# Design review of an antibody Fv against a MazF family regulator

The target was a MazF family transcriptional regulator from Actinomycetes: MKRGEIWTLDDGRSVLVISLDGLEGAYGAVLAIALHPAGRFPDTAMSVTIEEPLPCTAVAVNVQQLRTTRFEEAKLHGSVDAATLARVGQALRAVLDL

The starting antibody Fv was: VH: EVQLVQSGAEVKKPGSSVKVSCKASGYTLTFGLRHWVRQAPGQSLEWIGYIKTRSGKTDYNQKFKNRATLTVDNPTNTAYMELSSLRSEDTAFYYCVNQDWEPYYWGQGTLVTVSS VL: DIQLTQSPSTLSASVGDRVTITCRASESDLLDSDWTLTWFQQKPGKAPKLLMYAASFLESGVPSRFSGSGSGTEFTLTISSLQPDDFATYYCQQNEDGRLSFGQGTKVEVK

This is the structural model for those sequences.
Amino acid sequence: MKRGEIWTLDDGRSVLVISLDGLEGAYGAVLAIALHPAGRFPDTAMSVTIEEPLPCTAVAVNVQQLRTTRFEEAKLHGSVDAATLARVGQALRAVLDL
Amino acid sequence: EVQLVQSGAEVKKPGSSVKVSCKASGYTLTFGLRHWVRQAPGQSLEWIGYIKTRSGKTDYNQKFKNRATLTVDNPTNTAYMELSSLRSEDTAFYYCVNQDWEPYYWGQGTLVTVSS
Amino acid sequence: DIQLTQSPSTLSASVGDRVTITCRASESDLLDSDWTLTWFQQKPGKAPKLLMYAASFLESGVPSRFSGSGSGTEFTLTISSLQPDDFATYYCQQNEDGRLSFGQGTKVEVK
Repeated sequence: MKRGEIWTLDDGRSVLVISLDGLEGAYGAVLAIALHPAGRFPDTAMSVTIEEPLPCTAVAVNVQQLRTTRFEEAKLHGSVDAATLARVGQALRAVLDL
Repeated sequence: EVQLVQSGAEVKKPGSSVKVSCKASGYTLTFGLRHWVRQAPGQSLEWIGYIKTRSGKTDYNQKFKNRATLTVDNPTNTAYMELSSLRSEDTAFYYCVNQDWEPYYWGQGTLVTVSS
Repeated sequence: DIQLTQSPSTLSASVGDRVTITCRASESDLLDSDWTLTWFQQKPGKAPKLLMYAASFLESGVPSRFSGSGSGTEFTLTISSLQPDDFATYYCQQNEDGRLSFGQGTKVEVK
């Protein structure tokens, strides 16, 4: 799992990986943000609407540490484009005051 | 839209087994969990266990671990719950519940009555 | 496993009342228990219906008079102005790595 990828975990939840590539090898975990189905969360400066690869809203305050074992039976949907990932980065900076 | 359609009501004697089916339509459940939950008349909800639809791995409430068996048949998009050594306390509505990207959907429920 | 206690167990109310239902978790060893906290509505003879997920997010088609809040071990469901369709039993649910726990339910009935 790499930064910018959207995965559906084996419990049905979907996440966007936001951590530095290689972190999964070094620590056995990644940081990811929870995704909500499209149209269920208001658009704010702290949220990002995503159309591809999975229509959803990413909410920057919902950061999770996930062990790599959580992805063993997960489905990869693909990666968000660079513009979307930049918007996610800006939302994360806002919630972290960076 | 997901529809979960369960098999019909059953009347069983103590000591026997019951197998309830739950067929999904409108969506192929290739990921996530299929839960089973029961509710005795007038009582609260009680989690029985789940099965992972892709791998077939299961986890059970300890109360049911030795009596419940959860299976899936992916070609027919159908989950099954078998409960053995039935007692009168097992009289309840039994629900299948999916947990995947789409929010929880519940089957219509199957009444299982255990009486001598 | 997490135990959920709802209060009150029964609530008598009139149309137009503001109704608040509380769900308390015995403890939380989840990093974001509010992300997995779910509310259901159940009417007699029917399966539970999803109202809210992630403590505060409305399911599609649920009226805006329903709202949720809370985090950690204490969560609330509020109906801002009770309607005839809202007389039902309400359950909170927690999901701990696939293992479900349910509150005992809160019955909202006509005063």

The site centred on a target loop carrying Asp10 and Asp11. Heavy Lys52 formed a salt bridge with the first, and heavy Leu33 lay against the second. Heavy Ser55 and Lys57 engaged target Glu73. Heavy Trp101 covered target Ser14, Leu35, His36, Pro37, Leu54 and Cys56, while the light chain met target Arg40 and Phe41.

Numbering is sequential along each chain, not by an antibody scheme. Each variant was compared with its parent, the best design at that point. All structures and outcomes were computed, and none was tested experimentally.

## Heavy p.Arg54Pro

Proline at heavy position 54 gave a poorer predicted binder. The CDR-H2 arginine had only brushed target Glu73, Ala74 and Lys75, yet the variant could not be placed reliably. Proline's restricted backbone may have distorted the loop.

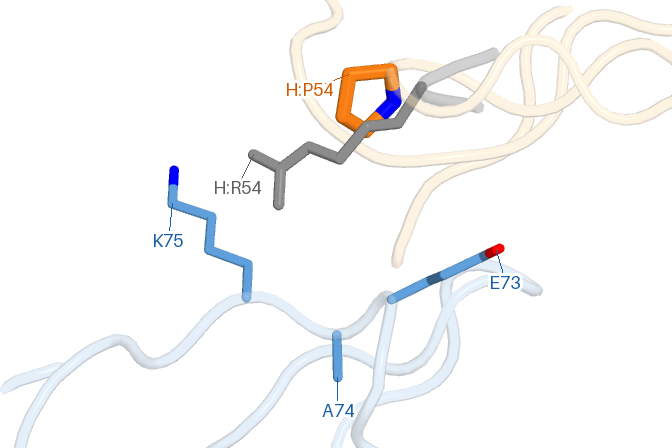
Heavy p.Arg54Pro near target Glu73, Ala74 and Lys75, with the old side chain gray, the new one orange and target residues blue. The close-ups each come from a single predicted structure, whose polar contacts are dashed; the text follows the consensus of the predictions, so the two can differ.

## Heavy p.Phe31Ile and p.Asp100Gly, light p.Thr36Tyr and p.Gly98Arg

Predicted binding was stronger with these four mutations, and the variant became the parent. In CDR-H1, heavy Ile31 kept phenylalanine's contact with target Lys75 and added Thr8 and Asp10. Previously idle light positions joined in: Tyr36 in CDR-L1 hydrogen-bonded to target Arg13, and Arg98 in CDR-L3 formed a salt bridge with target Asp10, though near the positive target Arg70.

Heavy position 100 still only grazed target Asp11 and Gly12, but removing its acid may have eased repulsion. No mutation could be credited alone.

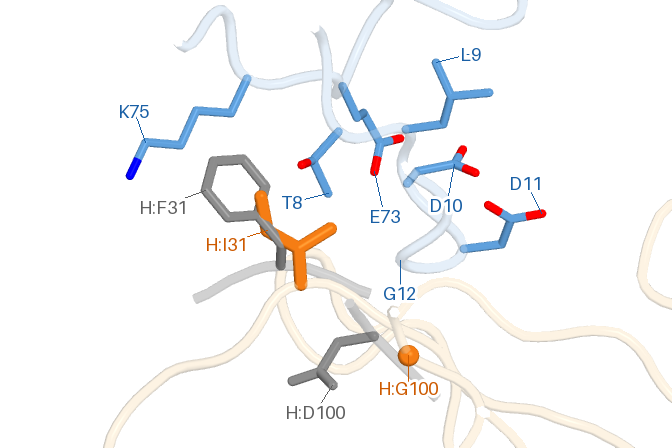
Heavy p.Phe31Ile and p.Asp100Gly beside target Thr8 to Gly12 and Lys75.

## Heavy p.Leu33Tyr, p.Ser55Tyr and p.Gly100Glu, light p.Tyr36Val

This combination ranked far lower. No dependable pose emerged, but the mutations replaced the side chains behind the parent's hydrogen bonds from heavy Ser55 to target Glu73 and from light Tyr36 to target Arg13. Extra bulk and negative charge near target Asp11 may also have hurt.

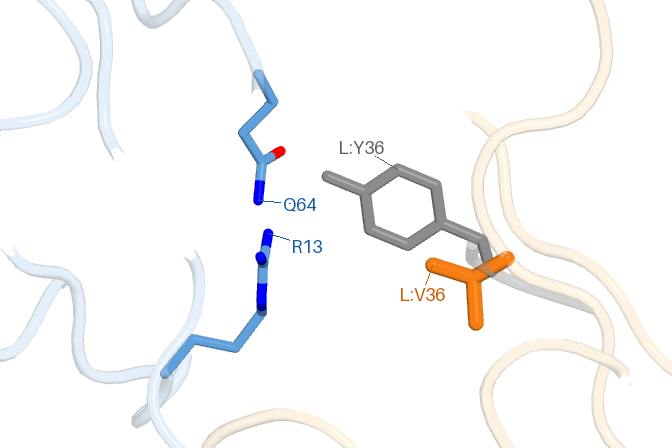
Light p.Tyr36Val, overlaid on the parent's pose, with target Arg13 and Gln64.

## Heavy p.Ile31Phe and p.Leu33Phe

With phenylalanine at both CDR-H1 positions, predicted affinity decreased sharply, and the binding mode became uncertain. The starting design had accommodated heavy Phe31, so suspicion fell on heavy Phe33, whose ring may not have fitted where leucine met target Asp11.

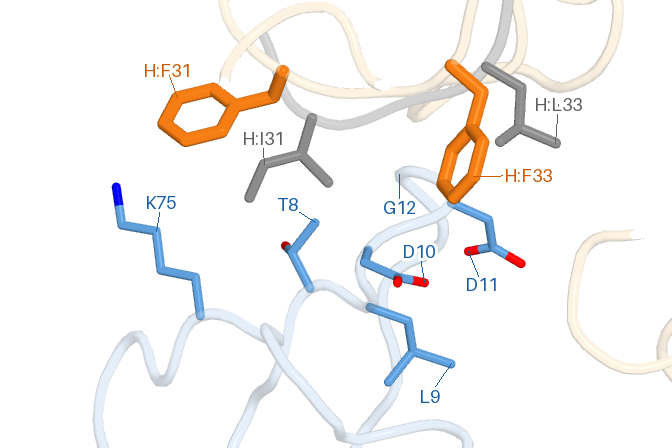
Heavy p.Ile31Phe and p.Leu33Phe with target Thr8 to Gly12 and Lys75.

## Heavy p.Trp101Tyr, light p.Arg98Gly

The pair left predicted binding about the same and was not kept. In CDR-H3, heavy Tyr101 retained tryptophan's contacts with target Ser14, Pro37 and Leu54, lost those with Gly12, Leu35, His36 and Cys56, and hydrogen-bonded to the Pro55 backbone. Light Gly98 gave up the salt bridge to target Asp10, while heavy Gln99 regained a hydrogen bond to the target Asp11 backbone. Such gains may have offset the losses.

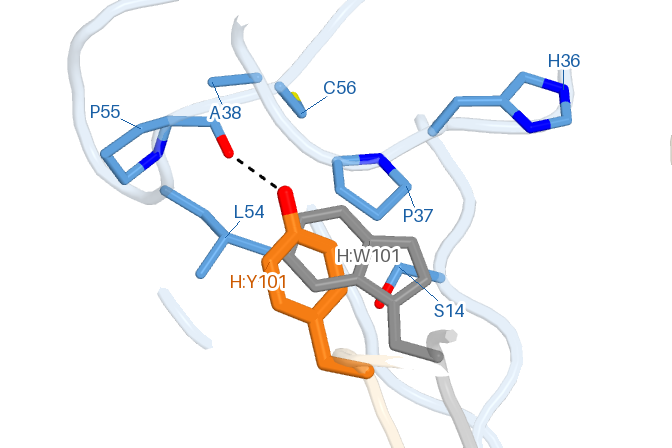
Heavy p.Trp101Tyr among target Ser14, His36, Pro37, Leu54 and Pro55.

## Heavy p.Gly32Ser, p.Leu33Phe and p.Arg54Ile, light p.Phe57Met

The predicted effect of this set was strongly negative. In the parent, heavy Gly32 and Leu33 bordered the target's acidic loop, and light Phe57 in CDR-L2 rested on target Phe41. Crowding of the loop or loss of the aromatic pairing could have contributed, but there was no trustworthy structure to check.

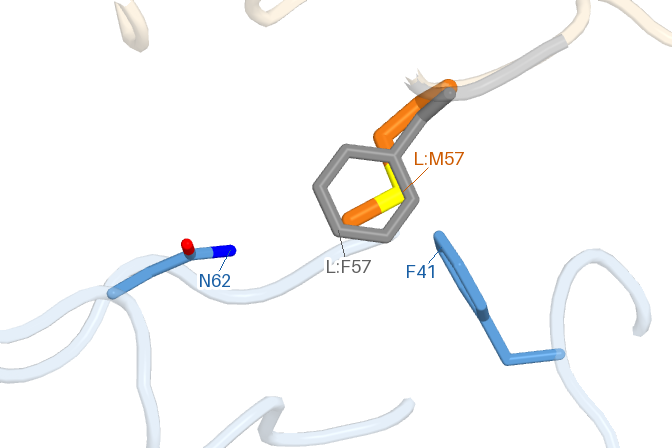
Light p.Phe57Met, overlaid on the parent's pose, with target Phe41 and Asn62.

## Heavy p.Ile31Gly

Glycine at heavy position 31 was enough to make a far poorer predicted binder. Isoleucine had nestled against target Thr8, Asp10 and Lys75, and without it the Fv found no convincing placement. The position probably needed a side chain, either to grip the target or to steady CDR-H1.

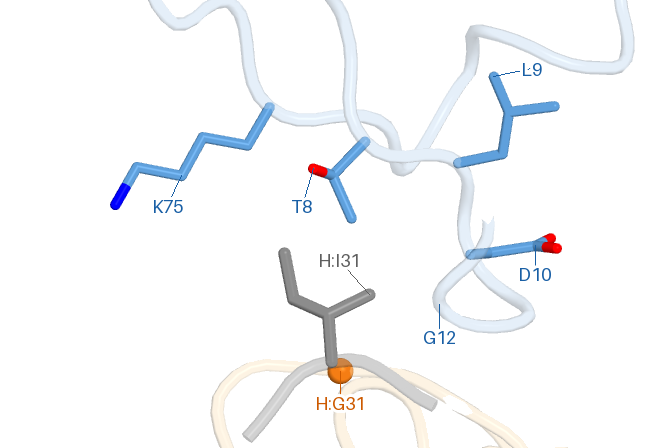
Heavy p.Ile31Gly, overlaid on the parent's pose, with target Thr8, Asp10 and Lys75.

## Heavy p.Leu33Glu and p.Ser55Val, light p.Tyr36Ile and p.Phe57Trp

Predicted binding was much weaker after these mutations, and the new contacts could not be established. Heavy Glu33 may have repelled target Asp11, which leucine had touched. Heavy Val55 and light Ile36 also lacked their predecessors' hydrogen-bonding hydroxyls, and light Trp57 enlarged the ring that had faced target Phe41.

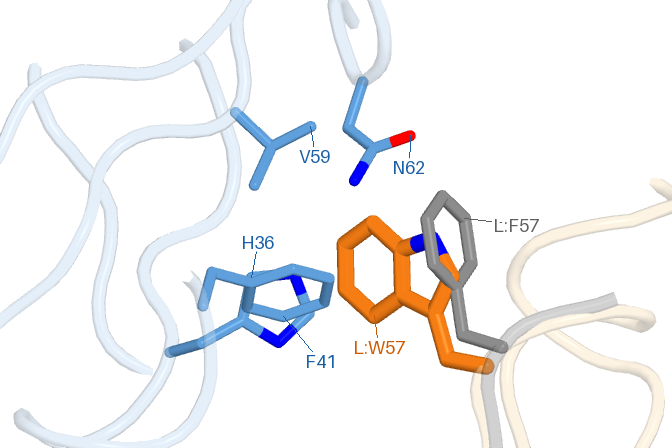
Light p.Phe57Trp, overlaid on the parent's pose, with target His36, Phe41, Val59 and Asn62.

## Heavy p.Thr53Leu

Leucine at heavy position 53 ranked level with the parent and was not retained. Neither side chain made lasting contact with the target from this CDR-H2 position, although heavy Ile31 traded target Lys75 for Leu9.

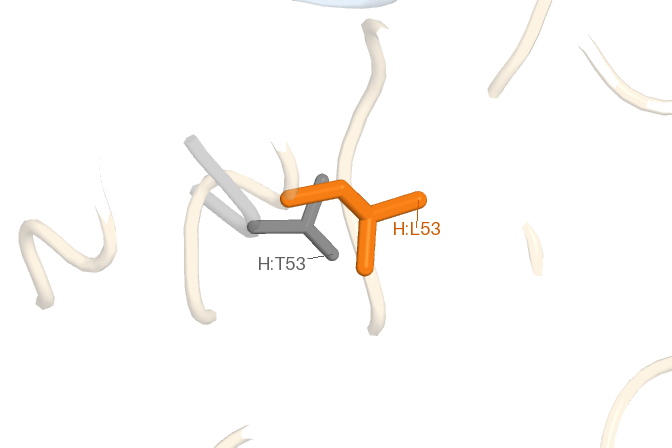
Heavy p.Thr53Leu, with no target residue near enough to draw.

## Heavy p.Pro103Gly

Predicted affinity increased with glycine at heavy position 103, making this the new parent. Neither residue held a contact with the target, so the effect appeared indirect. Heavy Ile31 gained target Leu9 and Ala74, and heavy Gln99 hydrogen-bonded to the target Asp11 backbone. Meanwhile, heavy Trp101 lost its hydrogen bond to target Leu35, and light Trp35 left target Asn62. A more flexible CDR-H3 may have let the interface settle better.

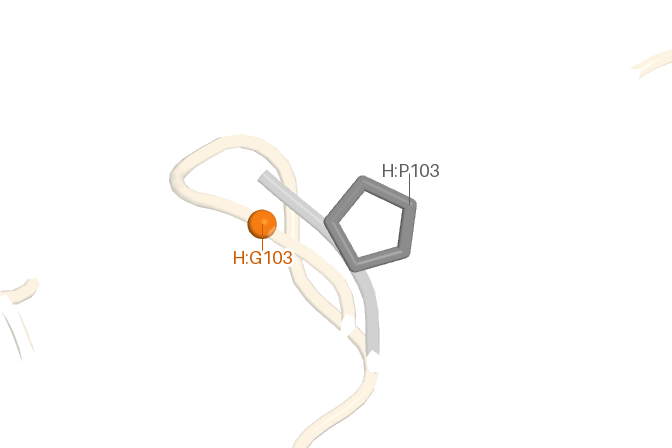
Heavy p.Pro103Gly, with the earlier binder overlaid on the new pose and no target residue near enough to draw.

## Heavy p.Ser55Leu, light p.Arg98Ile

These two hydrophobic replacements ranked far lower. Heavy Leu55 touched target Glu73 without serine's hydrogen bond, and light Ile98 stayed against target Asp11 but lost the salt bridge to Asp10. Covering carboxylates with nonpolar groups was probably costly. Light Arg98 had been removed earlier without net harm, which pointed to the heavy mutation or to isoleucine itself.

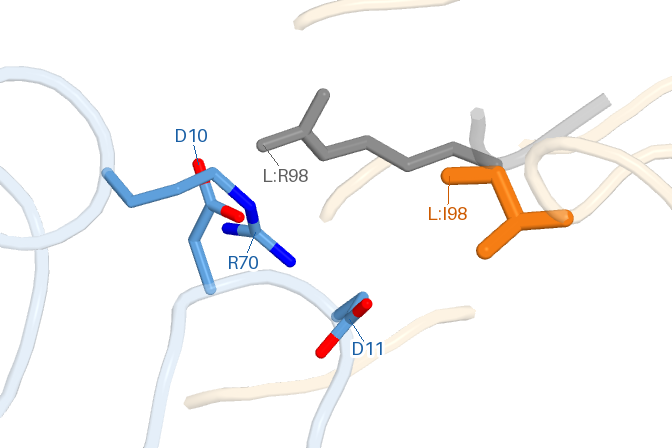
Light p.Arg98Ile beside target Asp10, Asp11 and Arg70.

## Heavy p.Thr58Ala

Alanine at heavy position 58 had a neutral predicted effect, and the parent stayed. This CDR-H2 position had no stable target contact before or after.

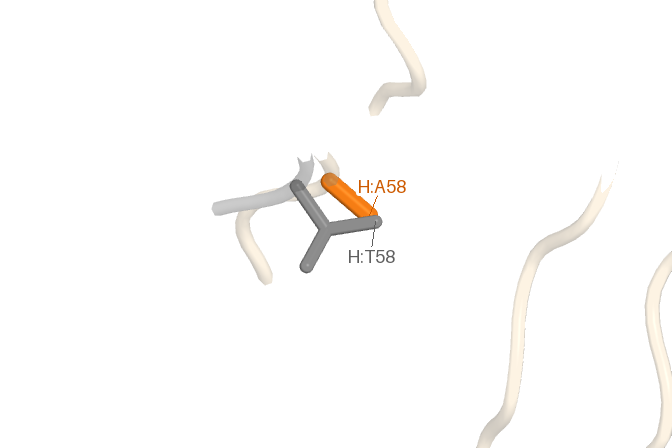
Heavy p.Thr58Ala, with no target residue within drawing range.

## Heavy p.Ile31Asn, light p.Tyr36Thr, p.Phe57Tyr and p.Arg98Asn

Predicted affinity was essentially unchanged by this set, which was not carried forward. Heavy Asn31 replaced some of isoleucine's packing with hydrogen bonds to the backbone of target Thr8, Leu9 and Glu73. Light Asn98 exchanged the salt bridge to target Asp10 for hydrogen bonds to Asp11 and Arg13. Light Thr36 scarcely reached target Arg13, while light Tyr57 remained on target Phe41. The new polar contacts plausibly balanced those lost.

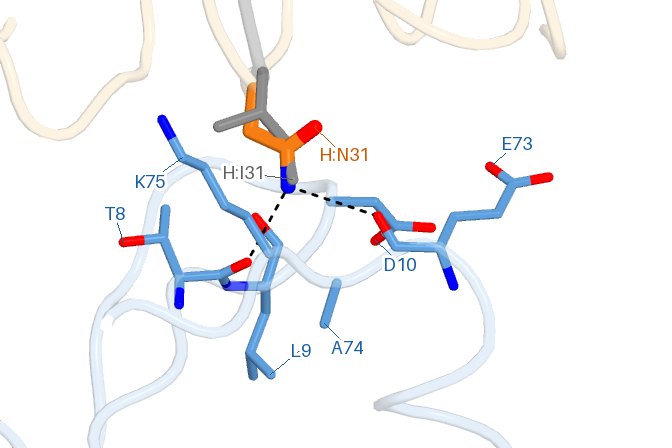
Heavy p.Ile31Asn with target Thr8, Leu9, Asp10 and Glu73.

## Heavy p.Ile31Val, p.Gly32Phe and p.Arg54Val, light p.Tyr53Gln

Together, these mutations produced a much poorer predicted binder, with no well-defined pose. Heavy Gly32 had skirted target Asp10, Asp11 and Gly12, where a phenyl ring might have clashed. Shortening heavy Ile31, or removing the light Tyr53 framework ring from target Arg40, could also have mattered.

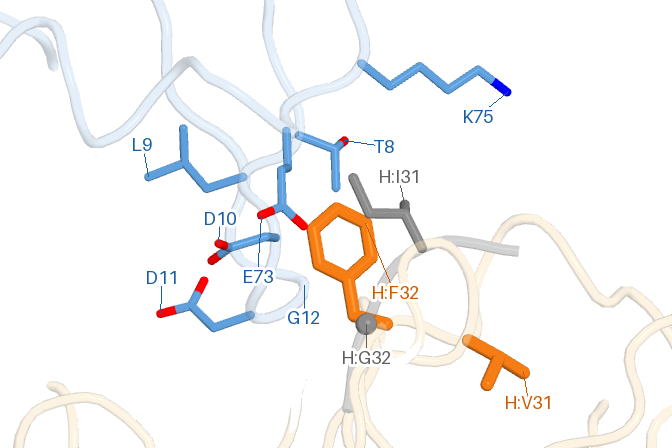
Heavy p.Ile31Val and p.Gly32Phe, overlaid on the parent's pose, with target Thr8 to Gly12.

## Heavy p.Gly32Asp, p.Leu33Gly and p.Ser55Asp, light p.Tyr53Trp

This variant's predicted binding was far weaker. The Fv shifted, all three mutated heavy positions disengaged, and heavy Lys52 no longer lay against target Asp10. Light position 53 moved from target Arg40 to Arg13, Ala34 and His36. The new aspartates were probably repelled by target Asp10, Asp11 and Glu73, and fresh contacts elsewhere did not compensate.

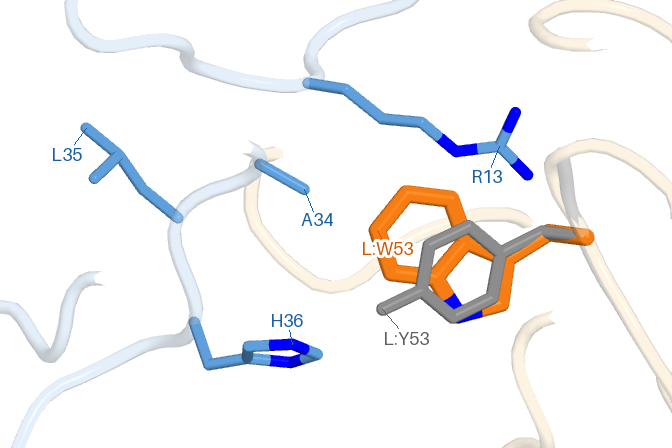
Light p.Tyr53Trp near target Arg13, Ala34, Leu35 and His36, with the parent overlaid on the new pose.

## Light p.Leu31Met and p.Asn95Asp

With these two light mutations the variant ranked higher, and both were kept. Neither original residue had engaged the target. Light Asp95 in CDR-L3 formed a salt bridge with target Arg13, despite the nearby negative target Asp11, whereas light Met31 in CDR-L1 only skimmed target Gln65. Light Asp32 also gained target Gln64, and light Trp35 gained target Val15 and Leu66. The charge pair, the broader packing or both could have been responsible.

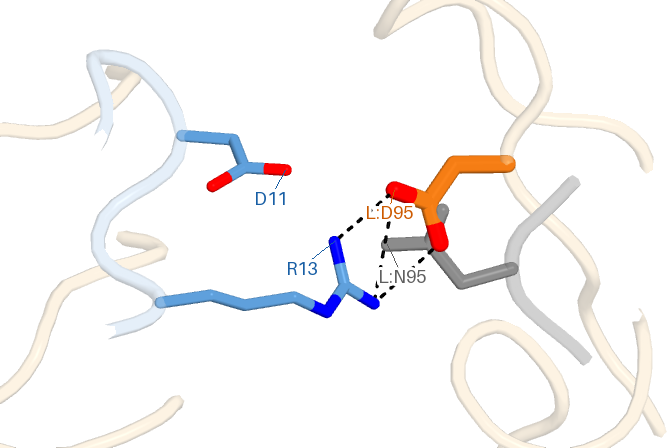
Light p.Asn95Asp beside target Asp11 and Arg13.

## The final design and what the predictions favored

That last variant was the best overall and a far better predicted binder than the start. It carried heavy p.Phe31Ile, p.Asp100Gly and p.Pro103Gly, with light p.Leu31Met, p.Thr36Tyr, p.Asn95Asp and p.Gly98Arg.

Its sequence was: VH: EVQLVQSGAEVKKPGSSVKVSCKASGYTLTIGLRHWVRQAPGQSLEWIGYIKTRSGKTDYNQKFKNRATLTVDNPTNTAYMELSSLRSEDTAFYYCVNQGWEGYYWGQGTLVTVSS VL: DIQLTQSPSTLSASVGDRVTITCRASESDLMDSDWYLTWFQQKPGKAPKLLMYAASFLESGVPSRFSGSGSGTEFTLTISSLQPDDFATYYCQQDEDRRLSFGQGTKVEVK

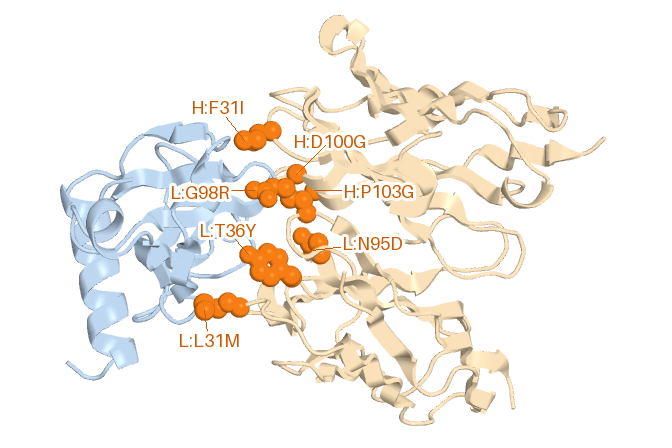
The final complex, with the target pale blue, the binder pale orange and side chains that differ from the start as orange spheres.

The predictions favored positive or hydrogen-bonding partners for target Asp10 and Glu73, supplied by heavy Lys52, Ser55 and Lys57 and by light Arg98, although that arginine was replaceable in some combinations. Acidic side chains suited the target's basic residues, with light Asp95 at target Arg13 and light Glu59 at target Arg40.

Heavy position 31 called for a side chain able to engage the target around Thr8 to Asp10, such as isoleucine or perhaps asparagine. Aromatic rings provided much of the remaining packing: heavy Trp101 around target Pro37 and Leu54, light Trp35 and Tyr36 at target Arg13, and light Tyr53 and Phe57 around target His36 and Phe41. Glycine was preferred to proline at heavy position 103.

The predictions argued most directly against glycine at heavy position 31 and proline at heavy position 54. Every variant altering heavy Gly32, Leu33 or Ser55 also ranked far lower, though none of those mutations was tested alone. The results favored keeping those three residues and avoiding added bulk or negative charge where they face the target's acidic loops.